Researcher: The target is the archaeal A-type ATP synthase subunit E: MGLDELRKGMLEKAREEARALAREAEAEASSLTNKAKEQRSEILANAKREAKELIDAERNEAIANAHLEAKRELAKAKGELVDSVEKKVWSELLKVRSKKSSYSKLLHKLIDQGKRMLEGGTPIVYVRAEDRKLLKDLKGARLADKSIDCSGGAIITSADGRVRIDNTLEALFEEKQDAMRIEIRNAVLKK

The starting antibody Fv, numbered sequentially along each chain, is: VH: EVQLVESGGGLVQPGGSLRLSCAASGFSILVNSIHWVRQAPGKGLEWVAGIRPSLGIIYYADSVKGRFTISADTSKNTAYLQMNSLRAEDTAVYYCARLDRGYFDSLDYWGQGTLVTVSS VL: DIQMTQSPSSLSASVGDRVTITCRASQDIGNFHAWYQQKPGKAPKLLISWGRTLQSGVPSRFSGSGSGTDFTLTISSLQPEDFATYYCQQAYSSLLTFGQGTKVEIK

Predicted starting complex, target first:
């Protein structure tokens, strides 16, 4: 067993240890590189997710606002149409007043209807100032000294004031709008 | 079903202007009367103005006549109170309310009010 | 203008008490009279119209009486929810006016 064989054995063992250390260092370097790649990939994925969430949120808000605006415009148009029809119905109802003999008959009918809904005593009748002349000989009711602000018709109360019947043109208009529209069409006389 | 919603209140300087809105739902303002009533902090109720659109009738309290204008837009079912030349004594909660169709009756439905503050 | 004067300006009472508030008009207003209840931070609420007619949803312990110049609001048995300020109002004139208010407080 020579000195040269012992030195060769020790050198080969040192080279084997050096290769083992190099492989360990490469494994550690690869691990660091893979961790860095995973972190980069995660950062990019998070950024992409966050951008998509912002874009989706902005788009959803824009769609919701467009729907809300369209809904508002439709409601406005419907309201304007209903208002136009109601104004025409109201205007046609008021034309009943221009025919004095017909209006006088209507006024007495509205008063009689109110009187029949009351029990006992002498009813009290309220009308607009302009209509007082039509009621000079009112039977079975008393014409109040106080006039009311209305477009026509009457308010009828029980003698003790406990019951009140509102048969003004305003009340008739609001209570039976559809029936009133039909009645006004019929009252627009065919010649 | 009947609702009244006021809006347009805020802080304004003396001599300034402000417009209040009263949006009505559940009834038509065309054939009804809308009134404004105000209440200064810690004080009672004070009637301000009223409108009946079907009759073209408008009423004002003397304290606001010439400075306030009441109006209505029946297509929006909304009444307005335009307040000009505002004074410190105009500071109040402003309510809009409906007068009962009986014409000599009470204010049966009220909004929740809007605060107007007139201060330097 | 038609002036409305309430009495008293304030009162203290216990739950279960009978409470009476009066309102005087400066002229004959017939039955064109109303009562309102207002709680702090809330809008007024109509209680009584036409001098005596109880509004829908108002408890039967509330009642109104009078005509002409003198009107009375009565609470027959005061409840905890009745502690509020009460206003009278005339509607005889198109220029509406209110009383100065009556504050009802717990004793």
């Amino acid at each position: 067993m020579g000195l040269d064989e012992l030195r060769k054995g020790m050198l080969e063992k040192a080279r084997e240890e050096a290769r083992a250390l190099a492989r360990e260092a490469e494994a550690e370097a690869s691990s660091l590189t893979n961790k860095a790649k995973e972190q980069r990939s995660e950062i990019l994925a998070n950024a992409k997710r966050e951008a998509k969430e912002l874009i989706d949120a902005e788009r959803n808000e824009a769609i919701a606002n467009a729907h809300l605006e369209a809904k508002r415009e439709l409601a406005k148009a419907k309201g304007e149409l209903v208002d136009s029809v109601e104004k025409k119905v109201w205007s046609e109802l008021l034309k009943v007043r221009s025919k004095k003999s017909s209006y006088s008959k209507l006024l007495h009918k509205l008063i009689d209807q109110g009187k029949r809904m009351l029990e006992g005593g002498t009813p009290i009748v309220y009308v607009r100032a302009e209509d007082r002349k039509l009621l000079k000989d009112l039977k079975g009711a008393r014409l109040a000294d106080k006039s009311i602000d209305c477009s026509g018709g009457a308010i009828i109360t029980s003698a003790d004031g406990r019951v009140r019947i509102d048969n003004t043109l305003e009340a008739l208009f609001e209570e039976k709008q559809d029936a009133m529209r039909i009645e006004i069409r019929n009252a627009v006389l065919k010649k | 079903e009947v609702q009244l919603v006021e809006s347009g209140g805020g802080l304004v300087q003396p001599g300034g202007s402000l417009r209040l809105s009263c949006a009505a739902s559940g009834f038509s303002i065309l054939v009804n009367s809308i009134h404004w009533v105000r209440q200064a902090p810690g004080k009672g109720l004070e009637w301000v103005a009223g409108i009946r659109p079907s009759l073209g009738i408008i009423y004002y309290a003397d304290s606001v006549k010439g400075r306030f204008t009441i109006s209505a837009d029946t297509s929006k079912n909304t009444a307005y109170l335009q307040m000009n030349s505002l004074r410190a004594e105009d500071t109040a909660v402003y309510y809009c309310a409906r007068l009962d169709r009986g014409y000599f009756d009470s204010l049966d439905y009220w909004g929740q009010g809007t605060l107007v503050t007139v201060s330097s | 203008d038609i002036q409305m004067t309430q009495s008293p300006s304030s009162l203290s009472a216990s739950v279960g008490d009978r409470v009476t508030i009066t309102c005087r008009a400066s002229q004959d207003i017939g039955n064109f009279h109303a009562w309102y209840q207002q709680k702090p931070g809330k809008a007024p609420k109509l209680l009584i119209s036409w001098g005596r007619t109880l509004q829908s949803g108002v408890p039967s312990r509330f009642s109104g009486s009078g005509s002409g110049t003198d009107f009375t609001l009565t609470i027959s048995s005061l409840q905890p929810e009745d502690f509020a300020t009460y206003y009278c109002q005339q509607a005889y004139s198109s220029l509406l006016t209110f009383g100065q208010g009556t504050k009802v407080e717990i004793k």

Modeller: The structures and binding effects here, however plausible, are predictions rather than measurements.

Researcher: The first trial is H:Ser28→Tyr + H:Val31→Leu + H:Phe104→Trp, with H: and L: marking the heavy and light chains and target residues unprefixed. What happens?

Modeller: H:Ser28 grazes Glu86 and Glu174. H:Val31, in CDR-H1, nestles against helical Trp90, Glu170, Phe173 and Glu174, while H:Phe104, in CDR-H3, rests on Ile148. The result is a predicted loss, with no reliable binding geometry. All three side chains grow, so crowding is possible.

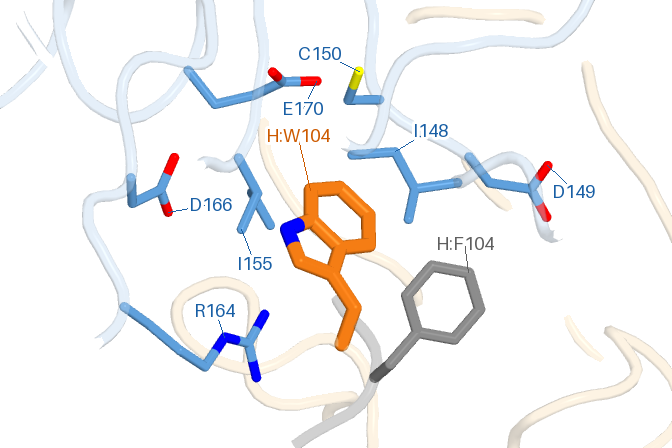
H:Phe104→Trp near Ile148 and Ile155, with the old side chain gray, the new one orange and target residues blue. Here and below, any dashes link polar atoms that lie close in one sampled model; only those that persist from model to model count as bonds in the text.

Researcher: What about H:Ser28→Asp + H:Ser54→Val + H:Arg101→Ile?

Modeller: H:Ser28 lies near two glutamates, H:Ser54 in CDR-H2 meets Trp90, and H:Arg101 forms a salt bridge with Glu174. A large loss is predicted, and the placement is uncertain. Adding negative charge and removing positive charge probably suits this acidic patch poorly.

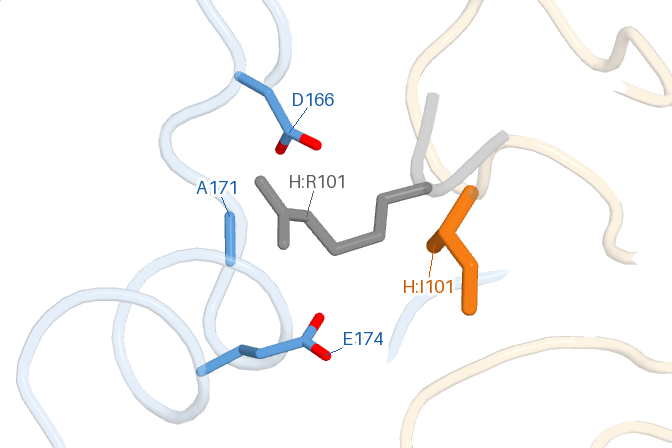
H:Arg101→Ile, overlaid on the parent pose, near Asp166, Ala171 and Glu174.

Researcher: And H:Leu55→Ile + H:Asp100→Thr + H:Asp105→Gly?

Modeller: H:Leu55 covers the loop at Asp149, Cys150 and Ser151, H:Asp100 pairs with Arg164, and H:Asp105 has no lasting contact. This brings a large predicted loss, without a dependable pose. Removing both aspartates may leave Arg164 short of a charge partner.

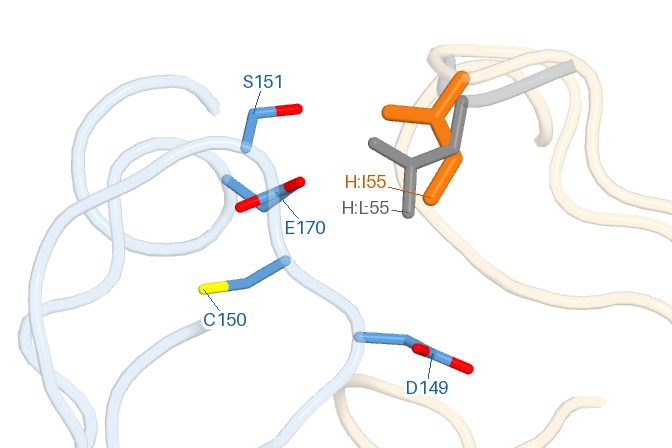
H:Leu55→Ile, overlaid on the parent pose, beside Asp149, Cys150 and Ser151.

Researcher: How does H:Arg52→Asn + H:Ser54→Thr + H:Tyr103→Lys fare?

Modeller: H:Arg52 brushes Asp149, H:Ser54 lies against Trp90, and H:Tyr103 has no settled partner. The variant shows a predicted loss and cannot be placed reliably. Threonine's extra methyl might fit poorly near Trp90, but the cause is unresolved.

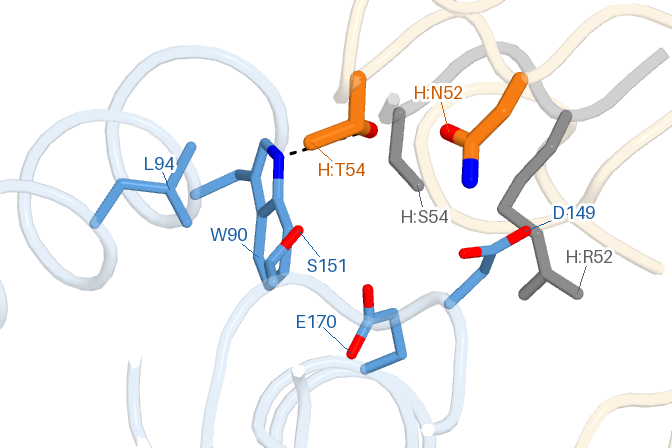
H:Ser54→Thr + H:Arg52→Asn near Trp90, Asp149 and Ser151.

Researcher: What comes of H:Asn32→Arg + H:Leu55→Val + L:Gly30→Arg?

Modeller: H:Asn32 hydrogen-bonds to Glu174, H:Leu55 spans Asp149 to Ser151, and L:Gly30 makes no steady contact. Together they give a predicted gain, and this becomes the parent sequence. H:Arg32 forms a salt bridge with Glu174, H:Val55 retains Cys150 and Ser151, and L:Arg30 finds no steady partner. The H:Gly102 backbone also bonds to Asp166. The new charge pair plausibly helps, though its share cannot be separated.

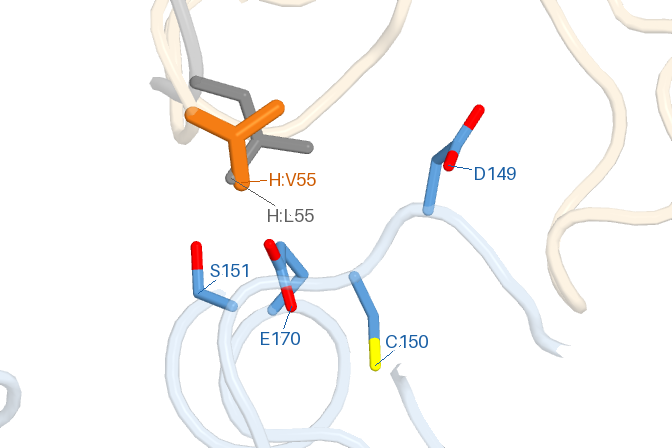
H:Leu55→Val beside Asp149, Cys150 and Ser151.

Researcher: From there, what about H:Arg101→Leu + H:Phe104→Tyr + L:Arg52→Thr?

Modeller: H:Arg101 now only skims Glu174 and nearby residues, H:Phe104 lies on Ile155 and Arg164, and L:Arg52 leans on Arg162. Predicted binding is essentially unchanged, so the parent sequence stays. H:Leu101 meets Ala171 and Glu174, H:Tyr104 hydrogen-bonds to Asp149, and L:Thr52 scarcely reaches Arg162. New and lost contacts may cancel.

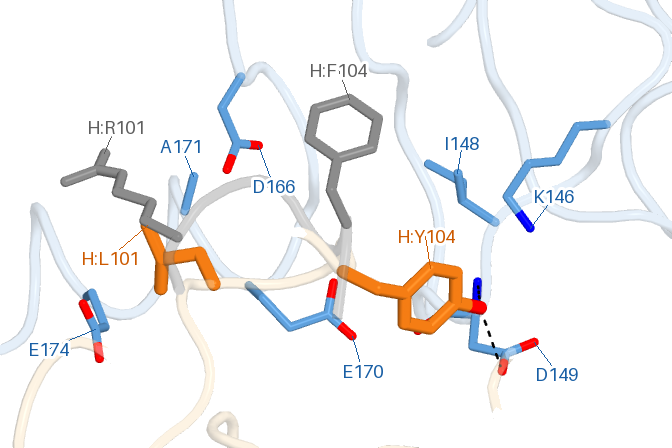
H:Arg101→Leu + H:Phe104→Tyr near Asp149, Ala171 and Glu174.

Researcher: And H:Ser54→Arg + H:Phe104→Leu + L:Ser49→Asn?

Modeller: H:Ser54 sits against Trp90 and hydrogen-bonds to Glu170 and, through its backbone, Ser151. H:Phe104 contacts Ile155 and Arg164, while framework L:Ser49 has no regular contact. The prediction is a large loss, with no trustworthy pose. Arginine may be too bulky for serine's niche, and leucine lacks the aromatic face.

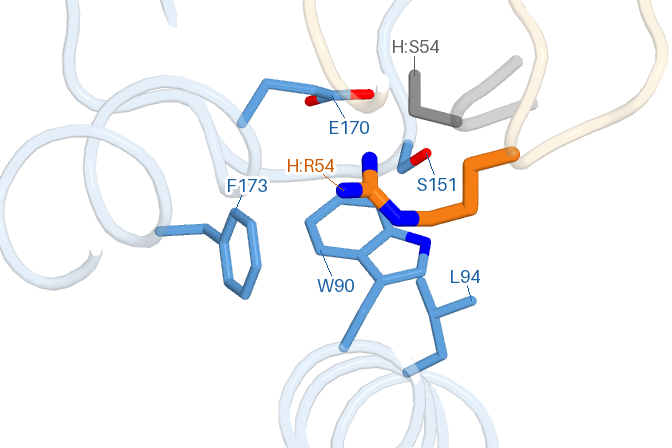
H:Ser54→Arg, overlaid on the parent pose, among Trp90, Ser151 and Glu170.

Researcher: What does H:Ile57→Lys + H:Gly102→Ser + H:Ser106→Gly do?

Modeller: Only H:Gly102 has a steady contact, its backbone bond to Asp166. A predicted gain makes this the new parent sequence. H:Lys57 forms a salt bridge with Asp149, H:Ser102 lightly touches Asp166, Thr168 and Glu170, and H:Gly106 remains unengaged. H:Tyr103 loses a contact with Glu170. Pairing with the loop's aspartate is the likeliest benefit, though it is not isolated.

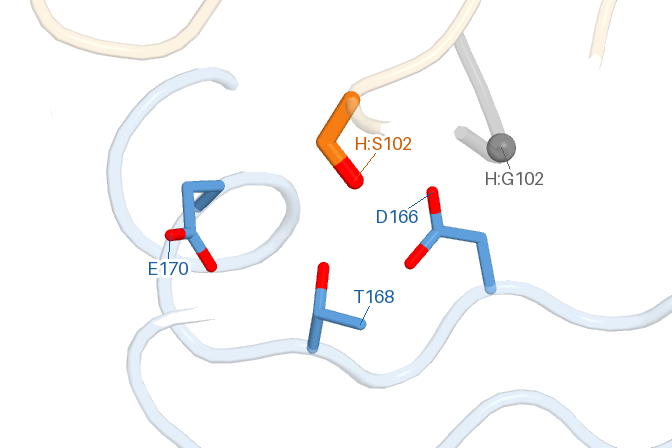
H:Gly102→Ser near Asp166, Thr168 and Glu170, with the old binder overlaid on the new pose.

Researcher: How about H:Ser28→Phe + H:Lys57→Arg + H:Arg101→Ser?

Modeller: H:Ser28 grazes Gln177, H:Lys57 pairs with Asp149, and H:Arg101 grazes Asp166. There is no appreciable predicted change, and the parent sequence stands. H:Phe28 reaches Glu86, Phe173, Gln177 and Arg181, H:Arg57 preserves the salt bridge, and H:Ser101 makes only glancing contacts. Either positive side chain seems to serve at H:57, while the extra packing brings no evident net benefit.

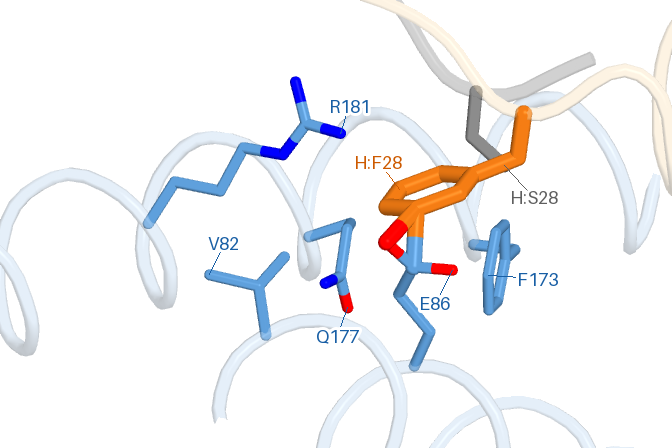
H:Ser28→Phe near Glu86, Phe173, Gln177 and Arg181.

Researcher: And H:Arg101→Ser + H:Asp105→Phe + L:Arg30→Pro?

Modeller: H:Arg101 and L:Arg30 just brush Asp166 and Asp145 respectively, while H:Asp105 now forms a salt bridge with Arg164. This time there is a predicted loss. H:Phe105 lies against Arg164 without balancing its charge, H:Ser101 stays marginal, and L:Pro30 has no steady contact. L:Trp50 gains Tyr126, but H:Phe104 loses Ile155. Since H:Ser101 also appears in a neutral trial, suspicion falls on the broken bridge or the proline.

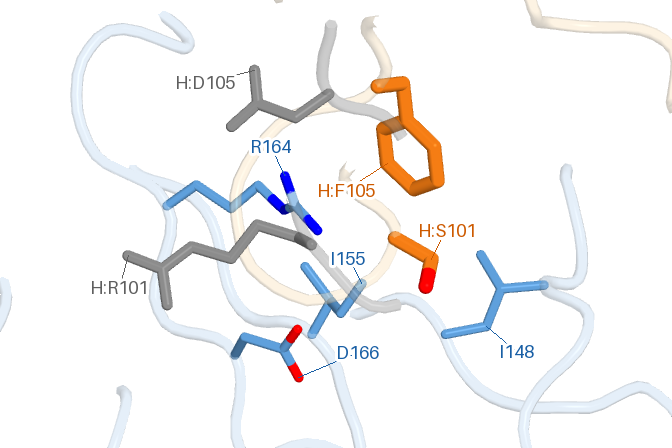
H:Arg101→Ser + H:Asp105→Phe near Ile155, Arg164 and Asp166.

Researcher: What follows from H:Asp100→Glu + H:Tyr103→Arg + L:Arg52→Thr?

Modeller: H:Asp100 no longer has a steady partner, H:Tyr103 rests on Lys146, Ile148 and Asp149, and L:Arg52 presses against the similarly charged Arg162. The predicted loss is large, and no convincing pose emerges. Arginine may be a poor substitute for a ring against Ile148, especially with Lys146 nearby.

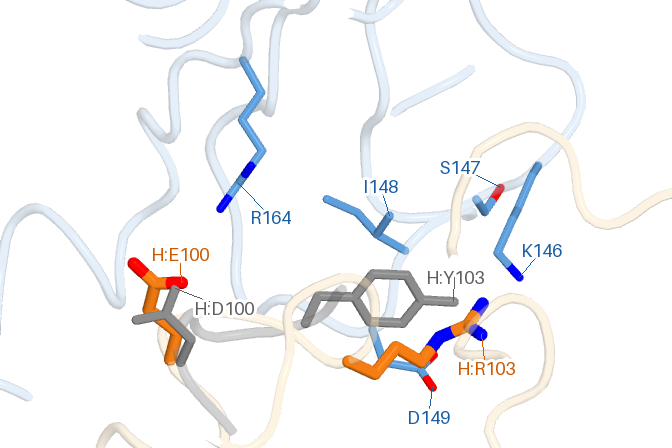
H:Tyr103→Arg + H:Asp100→Glu, overlaid on the parent pose, near Lys146, Ile148 and Arg164.

Researcher: What about H:Ser28→Thr + H:Lys57→Glu + H:Asp100→Ala?

Modeller: H:Ser28 skims Gln177, H:Lys57 bridges to Asp149, and H:Asp100 is unpaired. The combination gives a predicted loss. H:Thr28 grazes Phe173, Glu174 and Gln177, H:Ala100 stays unengaged, and H:Glu57 puts negative charge beside Asp149. Turning attraction into repulsion is the likely cost.

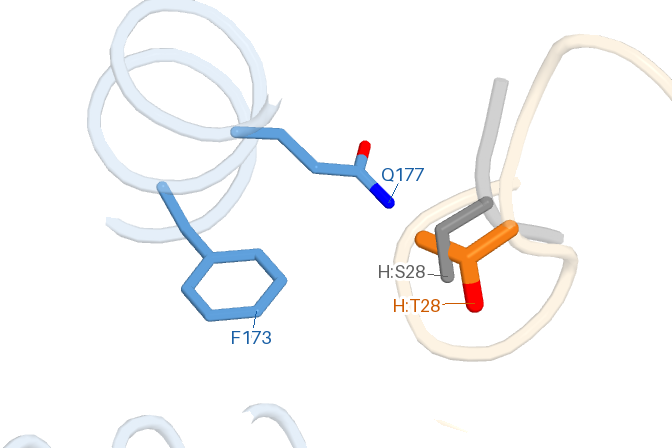
H:Ser28→Thr beside Phe173 and Gln177.

Researcher: And H:Ile58→Thr + H:Asp108→Ala + L:Asn31→Ala?

Modeller: Neither heavy-chain residue steadily touches the target, and L:Asn31 only brushes Asp160 and Gly161. This yields a predicted gain and becomes the parent sequence. The substituted positions gain no contacts, but H:Tyr103 adds Cys150, Ile155 and a hydrogen bond to the Asp149 backbone. H:Phe104 loses Ile155, and L:Phe32 loses Lys146. The effect may be indirect, through a resettling of CDR-H3.

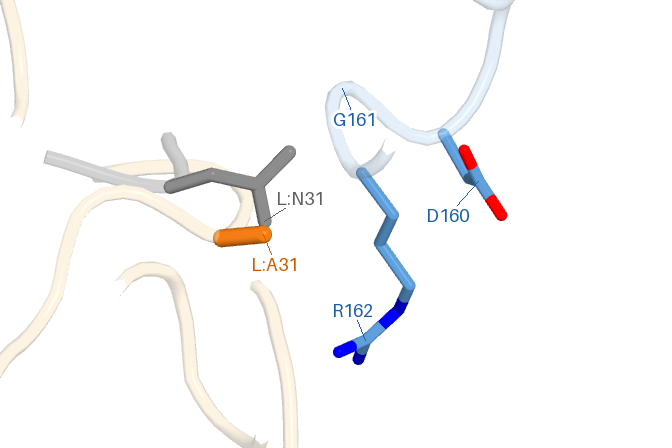
L:Asn31→Ala near Asp160, Gly161 and Arg162.

Researcher: How does H:Ser54→Asp + H:Phe104→Tyr + L:Arg52→Glu turn out?

Modeller: H:Ser54 engages Trp90, Ser151 and Glu170, H:Phe104 lies on Tyr126, Lys146 and Ile148, and L:Arg52 adjoins Arg162. A large predicted loss follows, and the pose shifts. L:Glu52 bridges to Arg162 and H:Arg52 to Asp149, while H:Tyr104 meets Ile148 and Ile155 and bonds to the Asp149 backbone. However, H:Asp54, though bonded to Ser151, sits close to Glu170, and H:Val55 loses its loop contacts. That repulsion and lost packing probably outweigh the new bridges.

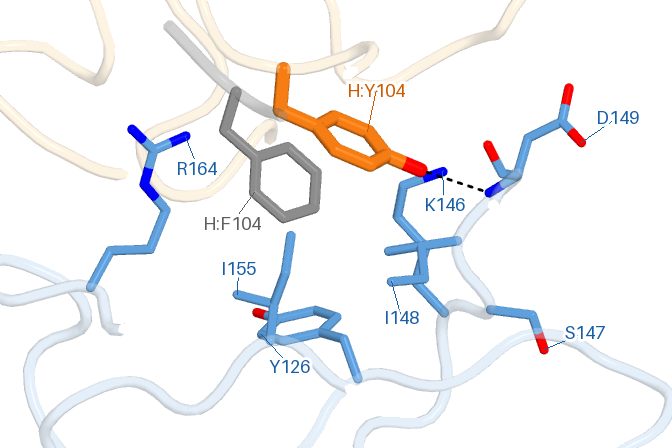
H:Phe104→Tyr near Ile148, Asp149 and Ile155.

Researcher: Which design is best overall?

Modeller: It combines H:Asn32→Arg + H:Leu55→Val + H:Ile57→Lys + H:Ile58→Thr + H:Gly102→Ser + H:Ser106→Gly + H:Asp108→Ala + L:Gly30→Arg + L:Asn31→Ala. It shows a large predicted gain over the start, with moderate confidence in its interface.

Its sequence is: VH: EVQLVESGGGLVQPGGSLRLSCAASGFSILVRSIHWVRQAPGKGLEWVAGIRPSVGKTYYADSVKGRFTISADTSKNTAYLQMNSLRAEDTAVYYCARLDRSYFDGLAYWGQGTLVTVSS VL: DIQMTQSPSSLSASVGDRVTITCRASQDIRAFHAWYQQKPGKAPKLLISWGRTLQSGVPSRFSGSGSGTDFTLTISSLQPEDFATYYCQQAYSSLLTFGQGTKVEIK

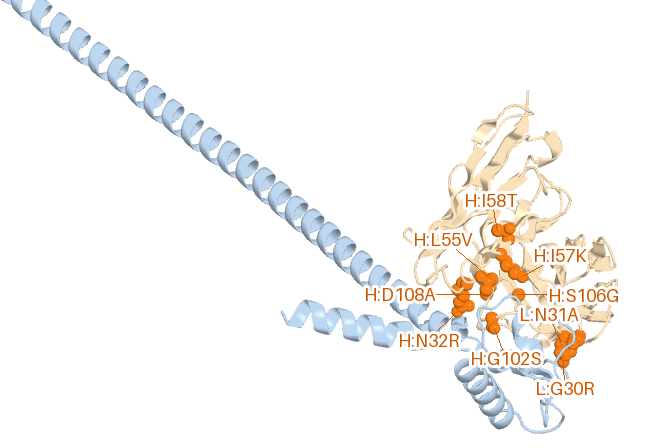
The final complex, with the target pale blue, the binder pale orange and side chains differing from the start as orange spheres.

Researcher: So what does this target want from a binder?

Modeller: The predictions favor matched charges: arginine at H:32 for Glu174, a positive side chain at H:57 for Asp149, and aspartate at H:105 for Arg164. They favor compact side chains between these, with H:Val31 against Trp90 and Phe173, H:Val55 on the Asp149 to Ser151 loop, H:Ser54 bonding to Glu170 and H:Ser102 to Asp166. Aromatic rings at H:103 and H:104 cover Ile148, Ile155 and Tyr126, supported by L:Phe32 on Tyr126, L:Trp50 on Gly161, Arg162 and Arg164, and L:Tyr92 on Lys146.

They disfavor negative charge beside Asp149 or Glu170, anything larger than serine at H:54, and giving up those CDR-H3 rings. Every trial replacing H:Asp100 also brings a predicted loss, so it is safer kept. Because the substitutions come in groups, each of these preferences remains an inference.